# Mutations in a minibinder designed against a Halomonas S24 family peptidase

The starting design was a 65-residue minibinder that lay against an S24 family peptidase from Halomonas through its first helix and second strand. All structures and outcomes here were computed, so every statement about binding is a prediction rather than a measurement.

Target sequence, possibly one domain of the protein: MAPAPQLQGMCPEISWVQAGQWAEVCHVELDPESVNWYPRPPSASEQTFVLRVVGESMIPEYSPGTLIYVDPEKSAETGKDVIAVMTDTGEATFKRFIEEPGAGKMLKALNPAWKDPYLPINGNCRVIGVVVADMRMR

Starting binder sequence: MSALRRAVLEAVAILFEYGASPAARRAVRRVVRRRLGDDGDFDVRLREFPDGRYSVEFRLRFRPR

Predicted starting complex, target first:
Amino acid sequence: MAPAPQLQGMCPEISWVQAGQWAEVCHVELDPESVNWYPRPPSASEQTFVLRVVGESMIPEYSPGTLIYVDPEKSAETGKDVIAVMTDTGEATFKRFIEEPGAGKMLKALNPAWKDPYLPINGNCRVIGVVVADMRMR
Amino acid sequence: MSALRRAVLEAVAILFEYGASPAARRAVRRVVRRRLGDDGDFDVRLREFPDGRYSVEFRLRFRPR
Repeated sequence: MAPAPQLQGMCPEISWVQAGQWAEVCHVELDPESVNWYPRPPSASEQTFVLRVVGESMIPEYSPGTLIYVDPEKSAETGKDVIAVMTDTGEATFKRFIEEPGAGKMLKALNPAWKDPYLPINGNCRVIGVVVADMRMR
Repeated sequence: MSALRRAVLEAVAILFEYGASPAARRAVRRVVRRRLGDDGDFDVRLREFPDGRYSVEFRLRFRPR
């Protein structure tokens, strides 16, 4: 008899404000009955959480309303999409991580119409997690 | 929670565990029928990227009469 499958966990949808809190304490308080829960993707850590995309900085790849799974235990690599928290404001932002030899680390907005698409990383923000899945209703 | 939400969550769990195989699609259709009845159907696409990332798209379809 094959062993029972491992219990697949659920990931809570949190707010962007709560994502900023994640950066400080690696925890947010949740009311389990009021939070939307989503099945955890394969290989995603137990700390994975869900955000609902707002704004247009990451179109066309991620339109507003798209759900993104963010795994705080994954390391940023060039081409991965990440959540970073601005050191001065505590606000969470969603961008593509880029590291170029000689140019250093940057965050990039994917929207080709974005006015200032690149933000160098130099102590001004902290990457808190990597997007490992997305989900949308069309 | 609504029947649609329950169907979506169960379908996502199936797709994350088994991929977008024909068997997984059959299991998703059974969930849709059980939760939404024979009047509902939805299309689901799961994409796994080379770097291990997943993308899931759902579209609810009404059967034409």

The binder's second strand paired with the target's C-terminal strand, with Tyr54, Val56 and Phe58 making backbone hydrogen bonds along target Val132 to Arg138. Binder Arg53, Ser55 and Glu57 added polar side-chain contacts. On the first helix, binder Arg5, Leu9, Val12, Ala13 and Phe16 covered the target segment from Asn36 to Pro42.

## 1. p.Glu57Ala

The p.Glu57Ala mutation pushed predicted binding downward, and the starting design was retained. On the binder's second strand, Glu57 had rested against target Arg136 and Arg138 and formed a salt bridge with the latter. Alanine kept only a contact with Arg138, so the loss probably reflected the removal of a negative charge beside two arginines.

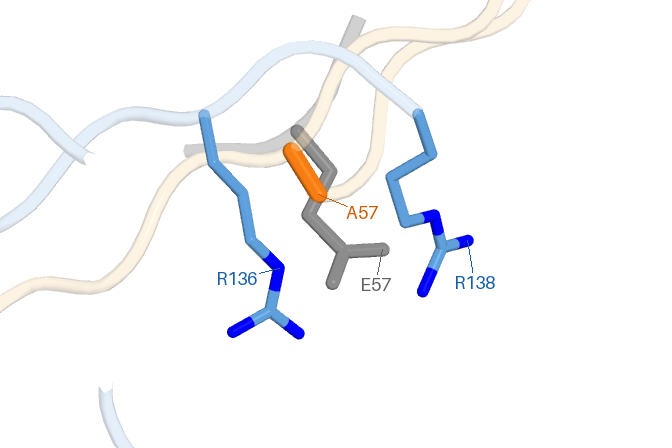
Binder p.Glu57Ala with target Arg136 and Arg138; in the close-ups, the old side chain is gray, the new one orange and target residues blue. In every panel, a dashed line is a polar contact in that particular model; some don't hold up in repeat predictions, and the text doesn't count them.

## 2. p.Arg53Val

According to the prediction, p.Arg53Val made the binder much worse at holding the target, and it was discarded. Binder Arg53 had hydrogen-bonded to target Tyr62, lain against Val132 and formed a salt bridge with Asp134. The valine design could not be placed reliably on the target, possibly because a short, nonpolar side chain can supply neither polar interaction.

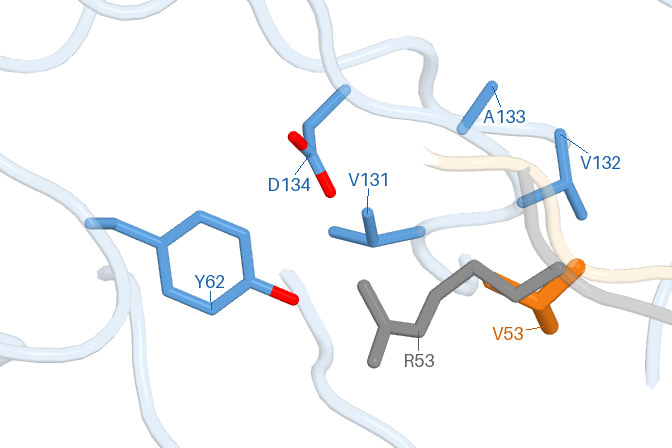
Binder p.Arg53Val with target Tyr62 and Val131 to Asp134.

## 3. p.Arg59Leu

The model suggested that p.Arg59Leu left affinity lower than before, so it was not kept. Arg59, on the binder's second strand, had only grazed target Arg138, whereas leucine settled against it. Binder Arg5 lost its hydrogen bond to the backbone of target Trp37, although the link to this distant mutation was unclear.

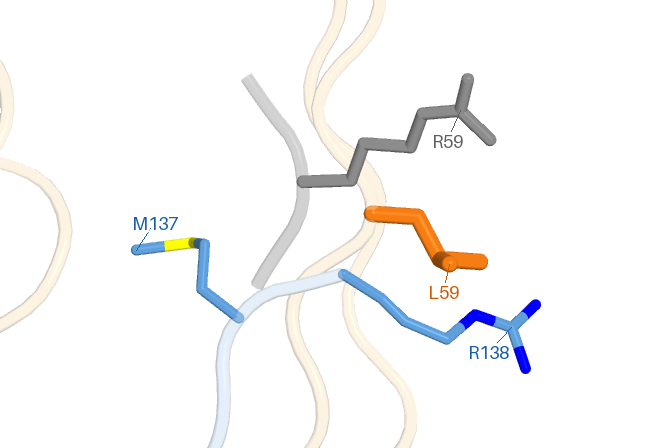
Binder p.Arg59Leu with target Met137 and Arg138.

## 4. p.Leu60Met

In the calculation, p.Leu60Met appeared neutral for binding, and the starting design remained the best design so far. Leu60, further along the same strand, had made no consistent contact with the target. The flexible methionine reached target Met137, but this brought no evident benefit.

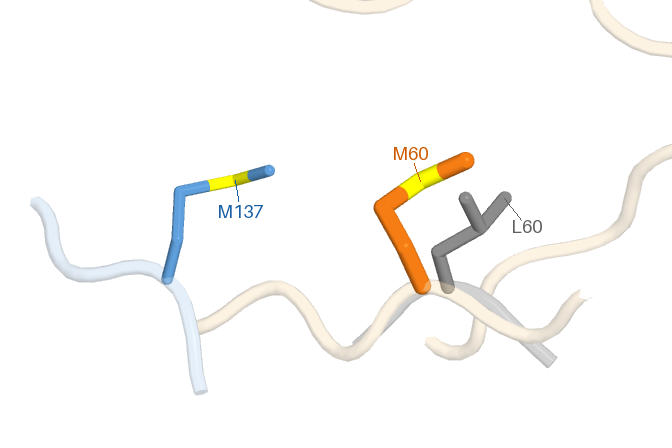
Binder p.Leu60Met with target Met137.

## 5. p.Leu4Arg and p.Arg35His

The design with p.Leu4Arg and p.Arg35His was expected to bind more strongly than the starting design, and it became the best design so far. On the binder's first helix, Leu4 had made no steady contact, but Arg4 hydrogen-bonded to the backbone of target Arg138. Position 35, on the second helix, had no lasting target contact with either side chain.

Binder Val8 also met target Met137, and binder Arg59 came near the like-charged target Arg138. Binder Val56 and Phe58 lost contact with target Met135, as did binder Glu57 with target Arg136. The new hydrogen bond may have helped, but neither mutation was tested alone.

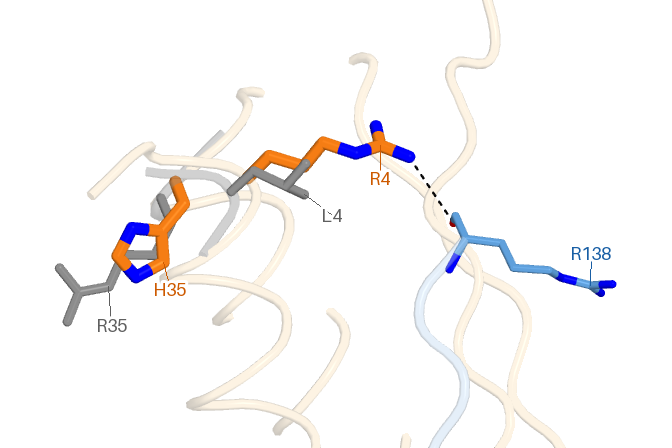
Binder p.Leu4Arg and p.Arg35His, with target Arg138.

## 6. p.Arg5Lys and p.Phe16Tyr

Together, p.Arg5Lys and p.Phe16Tyr drove predicted binding down, and neither was kept. Binder Arg5 had lain against target Asn36 and Tyr38, whereas lysine made only a hydrogen bond to Asn36. Tyrosine preserved the contacts of binder Phe16 with target Pro39, Arg40, Pro41, Pro42 and Tyr69, while binder Asp51 lost touch with target Lys80. Either reduced packing at position 5 or an added hydroxyl in a proline-rich patch could have been responsible.

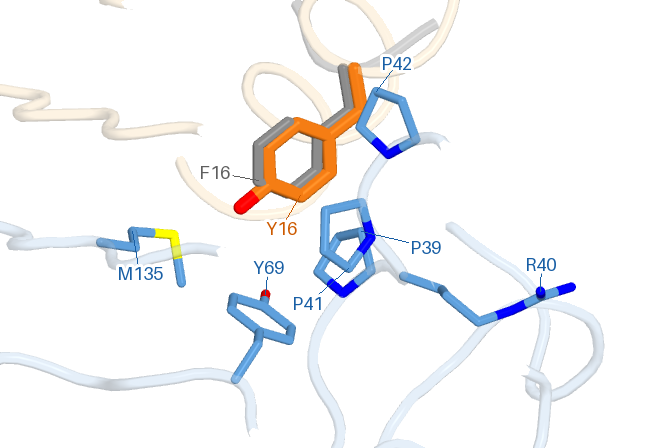
Binder p.Phe16Tyr with target Pro39 to Pro42, Tyr69 and Met135.

## 7. p.Ser55His

By the prediction, p.Ser55His made the binder far worse at holding the target, and it was dropped. Like the serine, binder His55 hydrogen-bonded to target Asp134, and it also pressed against Asp134 and Arg136. Its neighbors Tyr54 and Val56 gained contacts with target Ala133 and Met135, respectively, while binder Asp51 left target Lys80. These contacts did not explain so large a decline, though the ring may have crowded the paired strands.

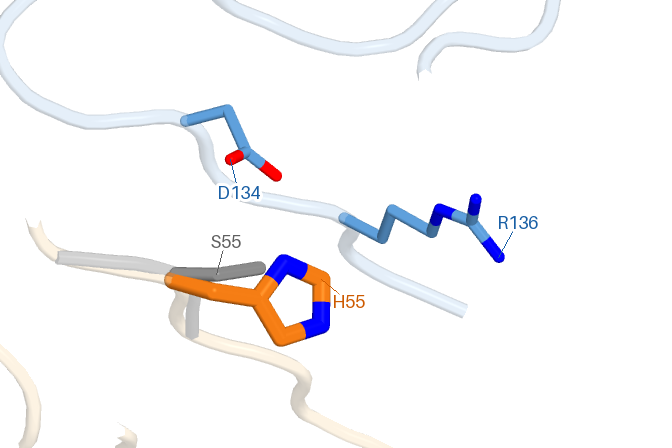
Binder p.Ser55His with target Asp134 and Arg136.

## 8. p.Ala13His and p.Tyr54His

Modeling suggested that p.Ala13His with p.Tyr54His left affinity far lower than before, so both were rejected. Binder position 13, on the first helix, still touched target Pro39. Binder position 54 still touched target Pro42 and kept its backbone bonds to Val132 and Asp134. The unchanged contacts offered no explanation, although polar histidines may be poor partners for these nonpolar prolines.

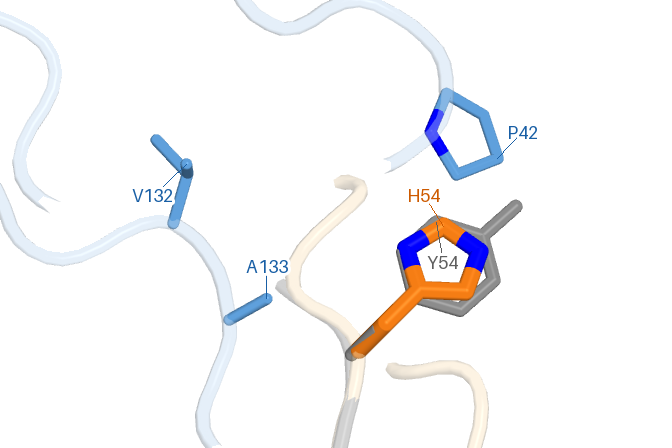
Binder p.Tyr54His with target Pro42, Val132 and Ala133.

## 9. p.Phe16Met

In the computed complex, p.Phe16Met appeared to compromise binding, and phenylalanine was retained. Methionine still reached target Pro39, Pro41 and Tyr69 but lost Arg40 and Pro42, while binder Glu57 regained contact with target Arg136. A narrow, flexible chain probably covered the prolines less well than a flat aromatic ring.

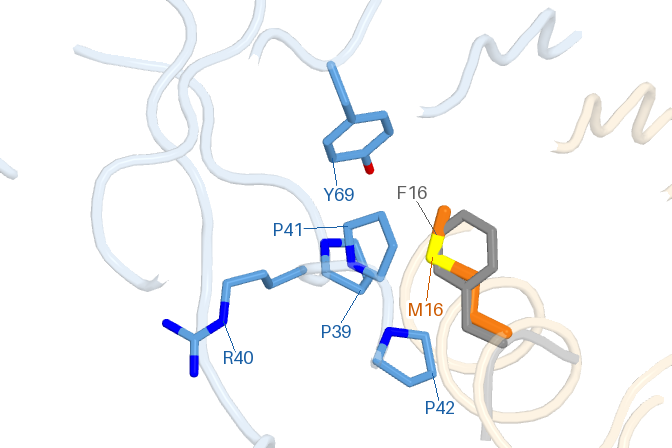
Binder p.Phe16Met with target Pro39 to Pro42 and Tyr69.

## 10. p.Arg4Gln and p.Asp51Glu

For the design with p.Arg4Gln and p.Asp51Glu, binding was expected to be weaker than for the best design so far, which stood. Binder Gln4 lacked the hydrogen bond that arginine had made to the backbone of target Arg138. In a binder loop, Asp51 had rested on target Lys80, which the longer glutamate only brushed. Both positions lost contact, and their effects could not be separated.

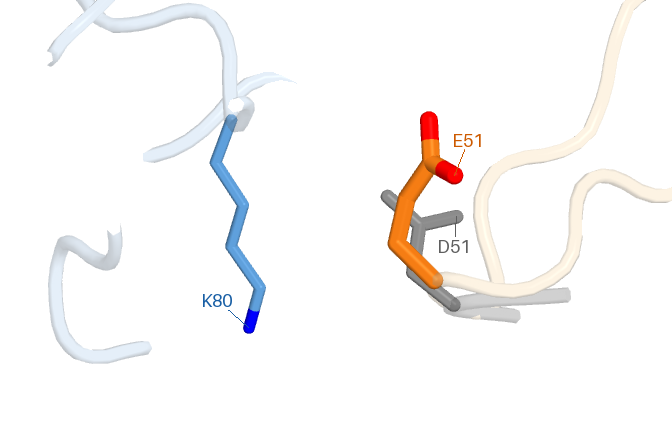
Binder p.Asp51Glu with target Lys80.

## 11. p.Phe16Leu

The p.Phe16Leu mutation moved predicted binding downward and was not carried forward. Leucine touched only target Pro39, giving up Arg40, Pro41, Pro42 and Tyr69, and binder Val12 lost its own contact with Pro39. As with methionine, hydrophobicity seemed insufficient without the ring's breadth.

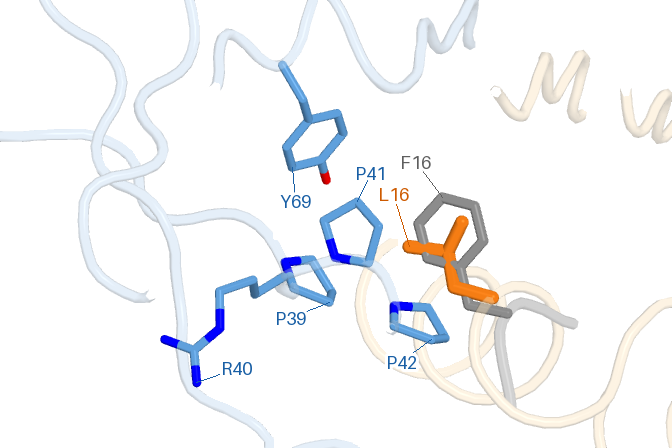
Binder p.Phe16Leu with target Pro39 to Pro42 and Tyr69.

## 12. p.Leu9Gln and p.Phe58Tyr

According to the model, p.Leu9Gln with p.Phe58Tyr made the binder worse at holding the target, and the pair was discarded. Binder Leu9 had rested on target Tyr38, whereas glutamine touched Pro39 and hydrogen-bonded to the Trp37 backbone. Binder Tyr58 kept the backbone pairing of Phe58 and added packing along target Met135 to Met137.

Among other shifts, binder Arg4, Arg5 and Val8 lost their respective contacts with target Arg138, Tyr38 and Met137, and binder Arg45 approached the like-charged target Arg138. Poorer seating of the first helix may have outweighed the gains, but neither mutation could be singled out.

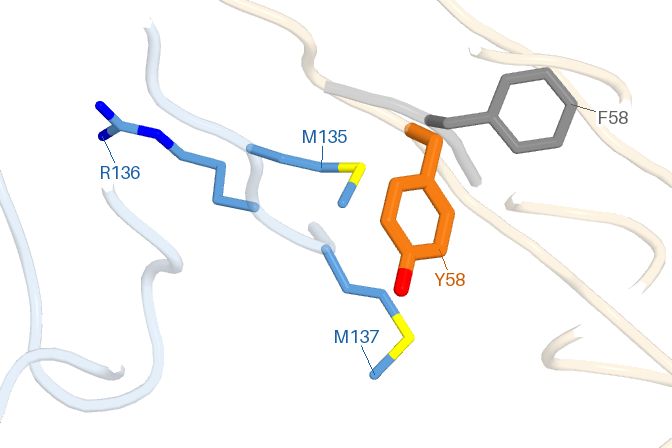
Binder p.Phe58Tyr with target Met135, Arg136 and Met137.

## 13. p.Arg59Leu

The prediction for p.Arg59Leu, now combined with binder Arg4 and His35, put affinity far lower than before, and arginine was retained. Leucine preserved the packing on target Arg138 and removed a close pairing of positive charges. Binder Glu57 and Phe58 also gained contacts with target Arg136 and Met137, respectively. These apparently favorable changes left the outcome unexplained.

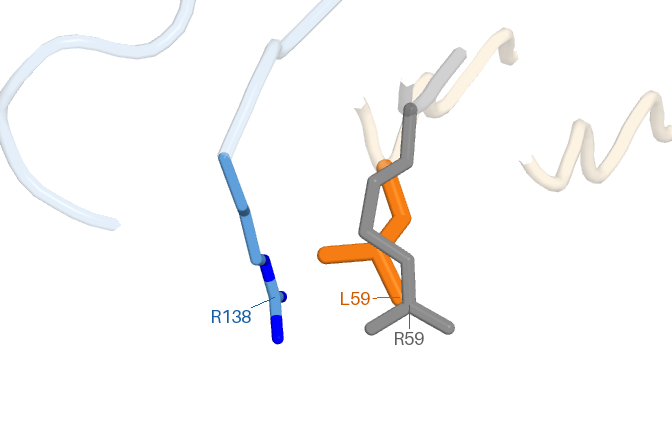
Binder p.Arg59Leu with target Arg138.

## 14. p.Phe16Thr

In the model, p.Phe16Thr appeared to compromise binding severely, and it was rejected. No dependable arrangement of the complex emerged. Threonine, small and polar, presumably could not replace the ring that had spanned target Pro39 to Pro42 and Tyr69.

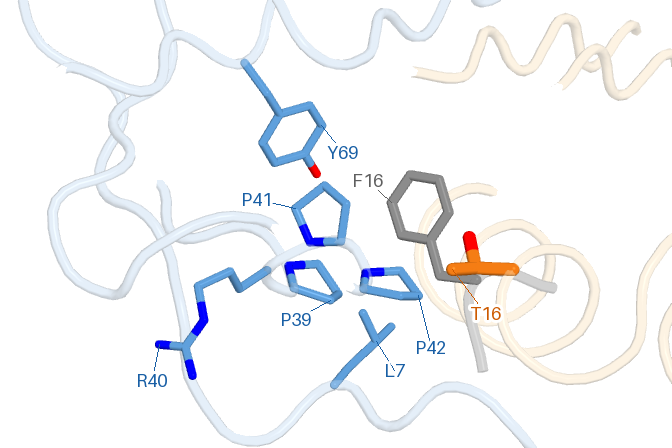
Binder p.Phe16Thr with target Leu7, Pro39 to Pro42 and Tyr69.

## 15. p.Leu60Phe

The p.Leu60Phe design was expected to bind more weakly than the best design so far and was set aside. Binder Leu60 had by now formed a backbone hydrogen bond with target Arg138. Phenylalanine lost this bond and leaned on target Met137, while binder Glu57 gained contact with target Arg136. As with methionine, reaching Met137 brought no advantage, and the bulkier ring may have disturbed the end of the strand pairing.

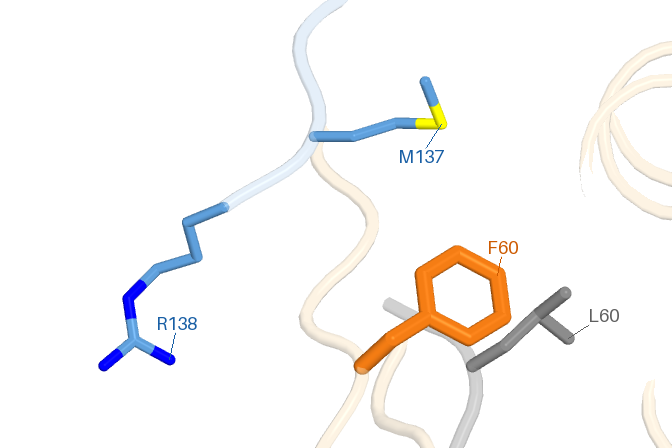
Binder p.Leu60Phe with target Met137 and Arg138.

## 16. p.Phe62Arg

The p.Phe62Arg mutation pushed predicted binding upward, giving a new best design so far. Neither side chain at this position, late in the binder's second strand, made a persistent target contact. Binder Arg4 also lost its hydrogen bond to target Arg138, which was therefore apparently dispensable. The contacts did not account for the improvement.

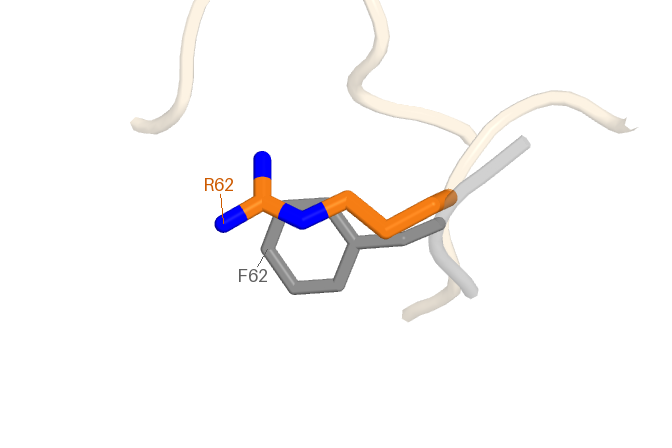
Binder p.Phe62Arg, with no target residue close enough to be drawn.

## 17. p.Arg59Asp

As predicted by the model, p.Arg59Asp made the binder worse at holding the target, and it was not adopted. Binder Arg59 had lain against target Arg138, but the short aspartate scarcely reached it and formed no salt bridge. Binder Arg4 regained its bond to the target Arg138 backbone. Lost packing could not be the whole explanation, because leucine had kept that packing and also fared worse.

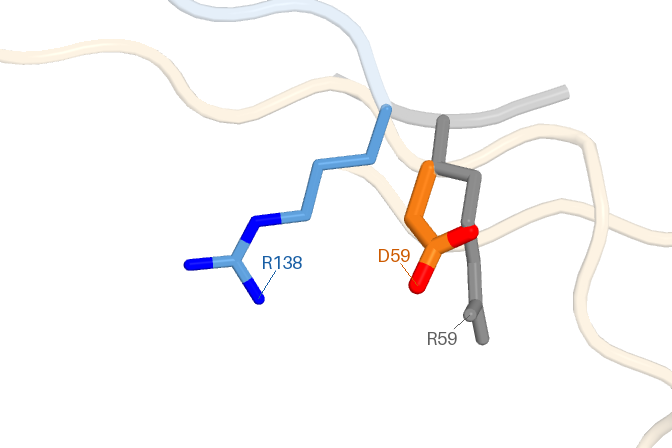
Binder p.Arg59Asp with target Arg138.

## 18. p.Val8Ser

The model suggested that p.Val8Ser left affinity higher than before, and this became the best design so far. Serine kept the valine's contact with target Met137, and binder Leu9 and Val12 now reached that residue too. The smaller side chain may have let the first helix settle more closely over the methionine.

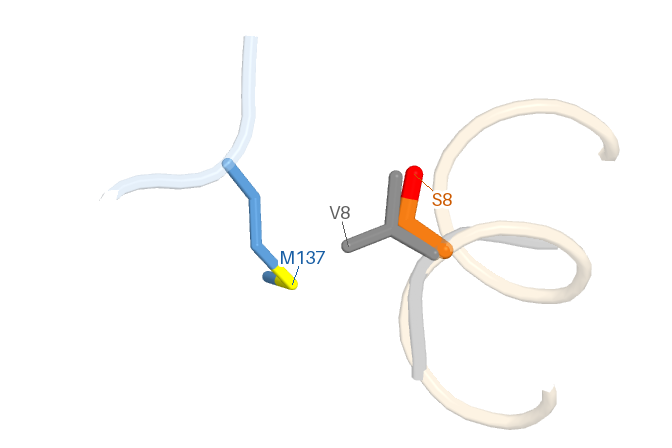
Binder p.Val8Ser with target Met137.

## 19. p.Leu9Tyr and p.Phe16Tyr

In the prediction, p.Leu9Tyr with p.Phe16Tyr appeared to weaken binding greatly, and neither was kept. Binder Tyr9 retained the leucine's contacts with target Tyr38 and Met137, while binder Tyr16 kept the phenylalanine's contacts except that with target Arg40. Binder Arg53 gained a salt bridge with target Glu61, but binder Glu57 lost one with target Arg136, and binder Arg5 left target Tyr38. The added bulk may have unsettled the helix, though neither tyrosine was tested alone.

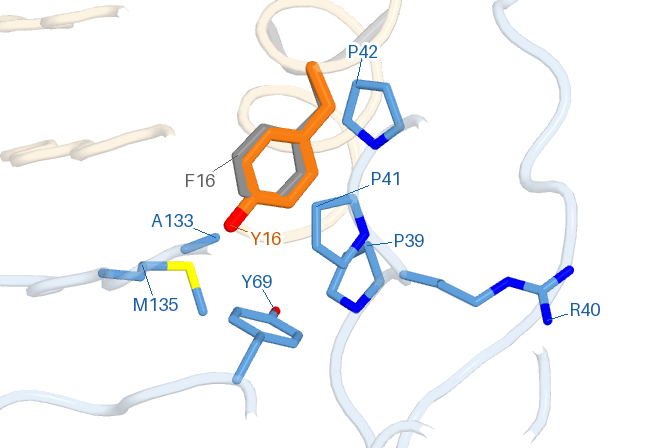
Binder p.Phe16Tyr with target Pro39 to Pro42, Tyr69, Ala133 and Met135.

## The best design and what the predictions favored

Design 18 was the best overall, carrying p.Leu4Arg, p.Val8Ser, p.Arg35His and p.Phe62Arg. It was predicted to bind far better than the starting design, through a confidently modeled interface.

Final binder sequence: MSARRRASLEAVAILFEYGASPAARRAVRRVVRRHLGDDGDFDVRLREFPDGRYSVEFRLRRRPR

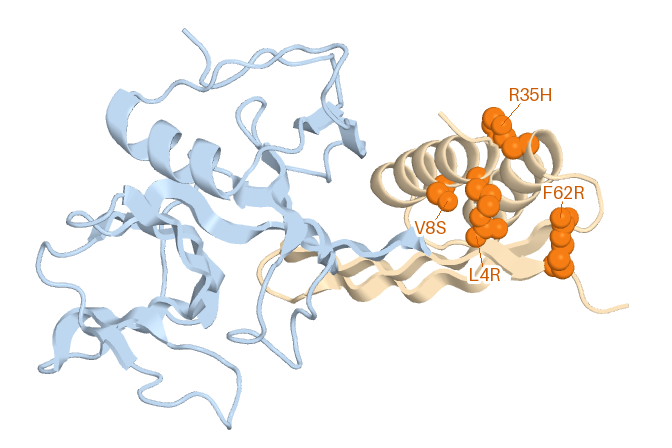
The final complex, with the target pale blue, the binder pale orange and side chains that differ from the starting design as orange spheres.

The predictions favored a binder strand paired with target Val132 to Arg138 through the backbones of Tyr54, Val56, Phe58 and Leu60. Along it, they preferred a long, polar arginine at position 53 to reach target Tyr62, a small serine at 55 to bond with target Asp134, and an acidic glutamate at 57 beside target Arg136 and Arg138. Arginine at binder position 59 outperformed leucine and aspartate despite the neighboring positive charge, and arginine at 62 outperformed phenylalanine without a steady contact.

On the binder's first helix, they favored phenylalanine at position 16 against target Pro39 to Pro42 and Tyr69. A small serine at 8 was preferred, with the nonpolar Leu9 and Val12 joining it over target Met137. Binder Arg5 and Ala13 completed this face, although neither was varied alone.

The changes to avoid, according to the predictions, were nonaromatic residues at binder position 16, valine at 53, alanine at 57 and bulky rings at 55 or 60. Tyrosine at 16 and histidine at 13 or 54 were also suspect, but appeared only in paired mutations. Additional contacts alone were not a reliable sign of stronger predicted binding.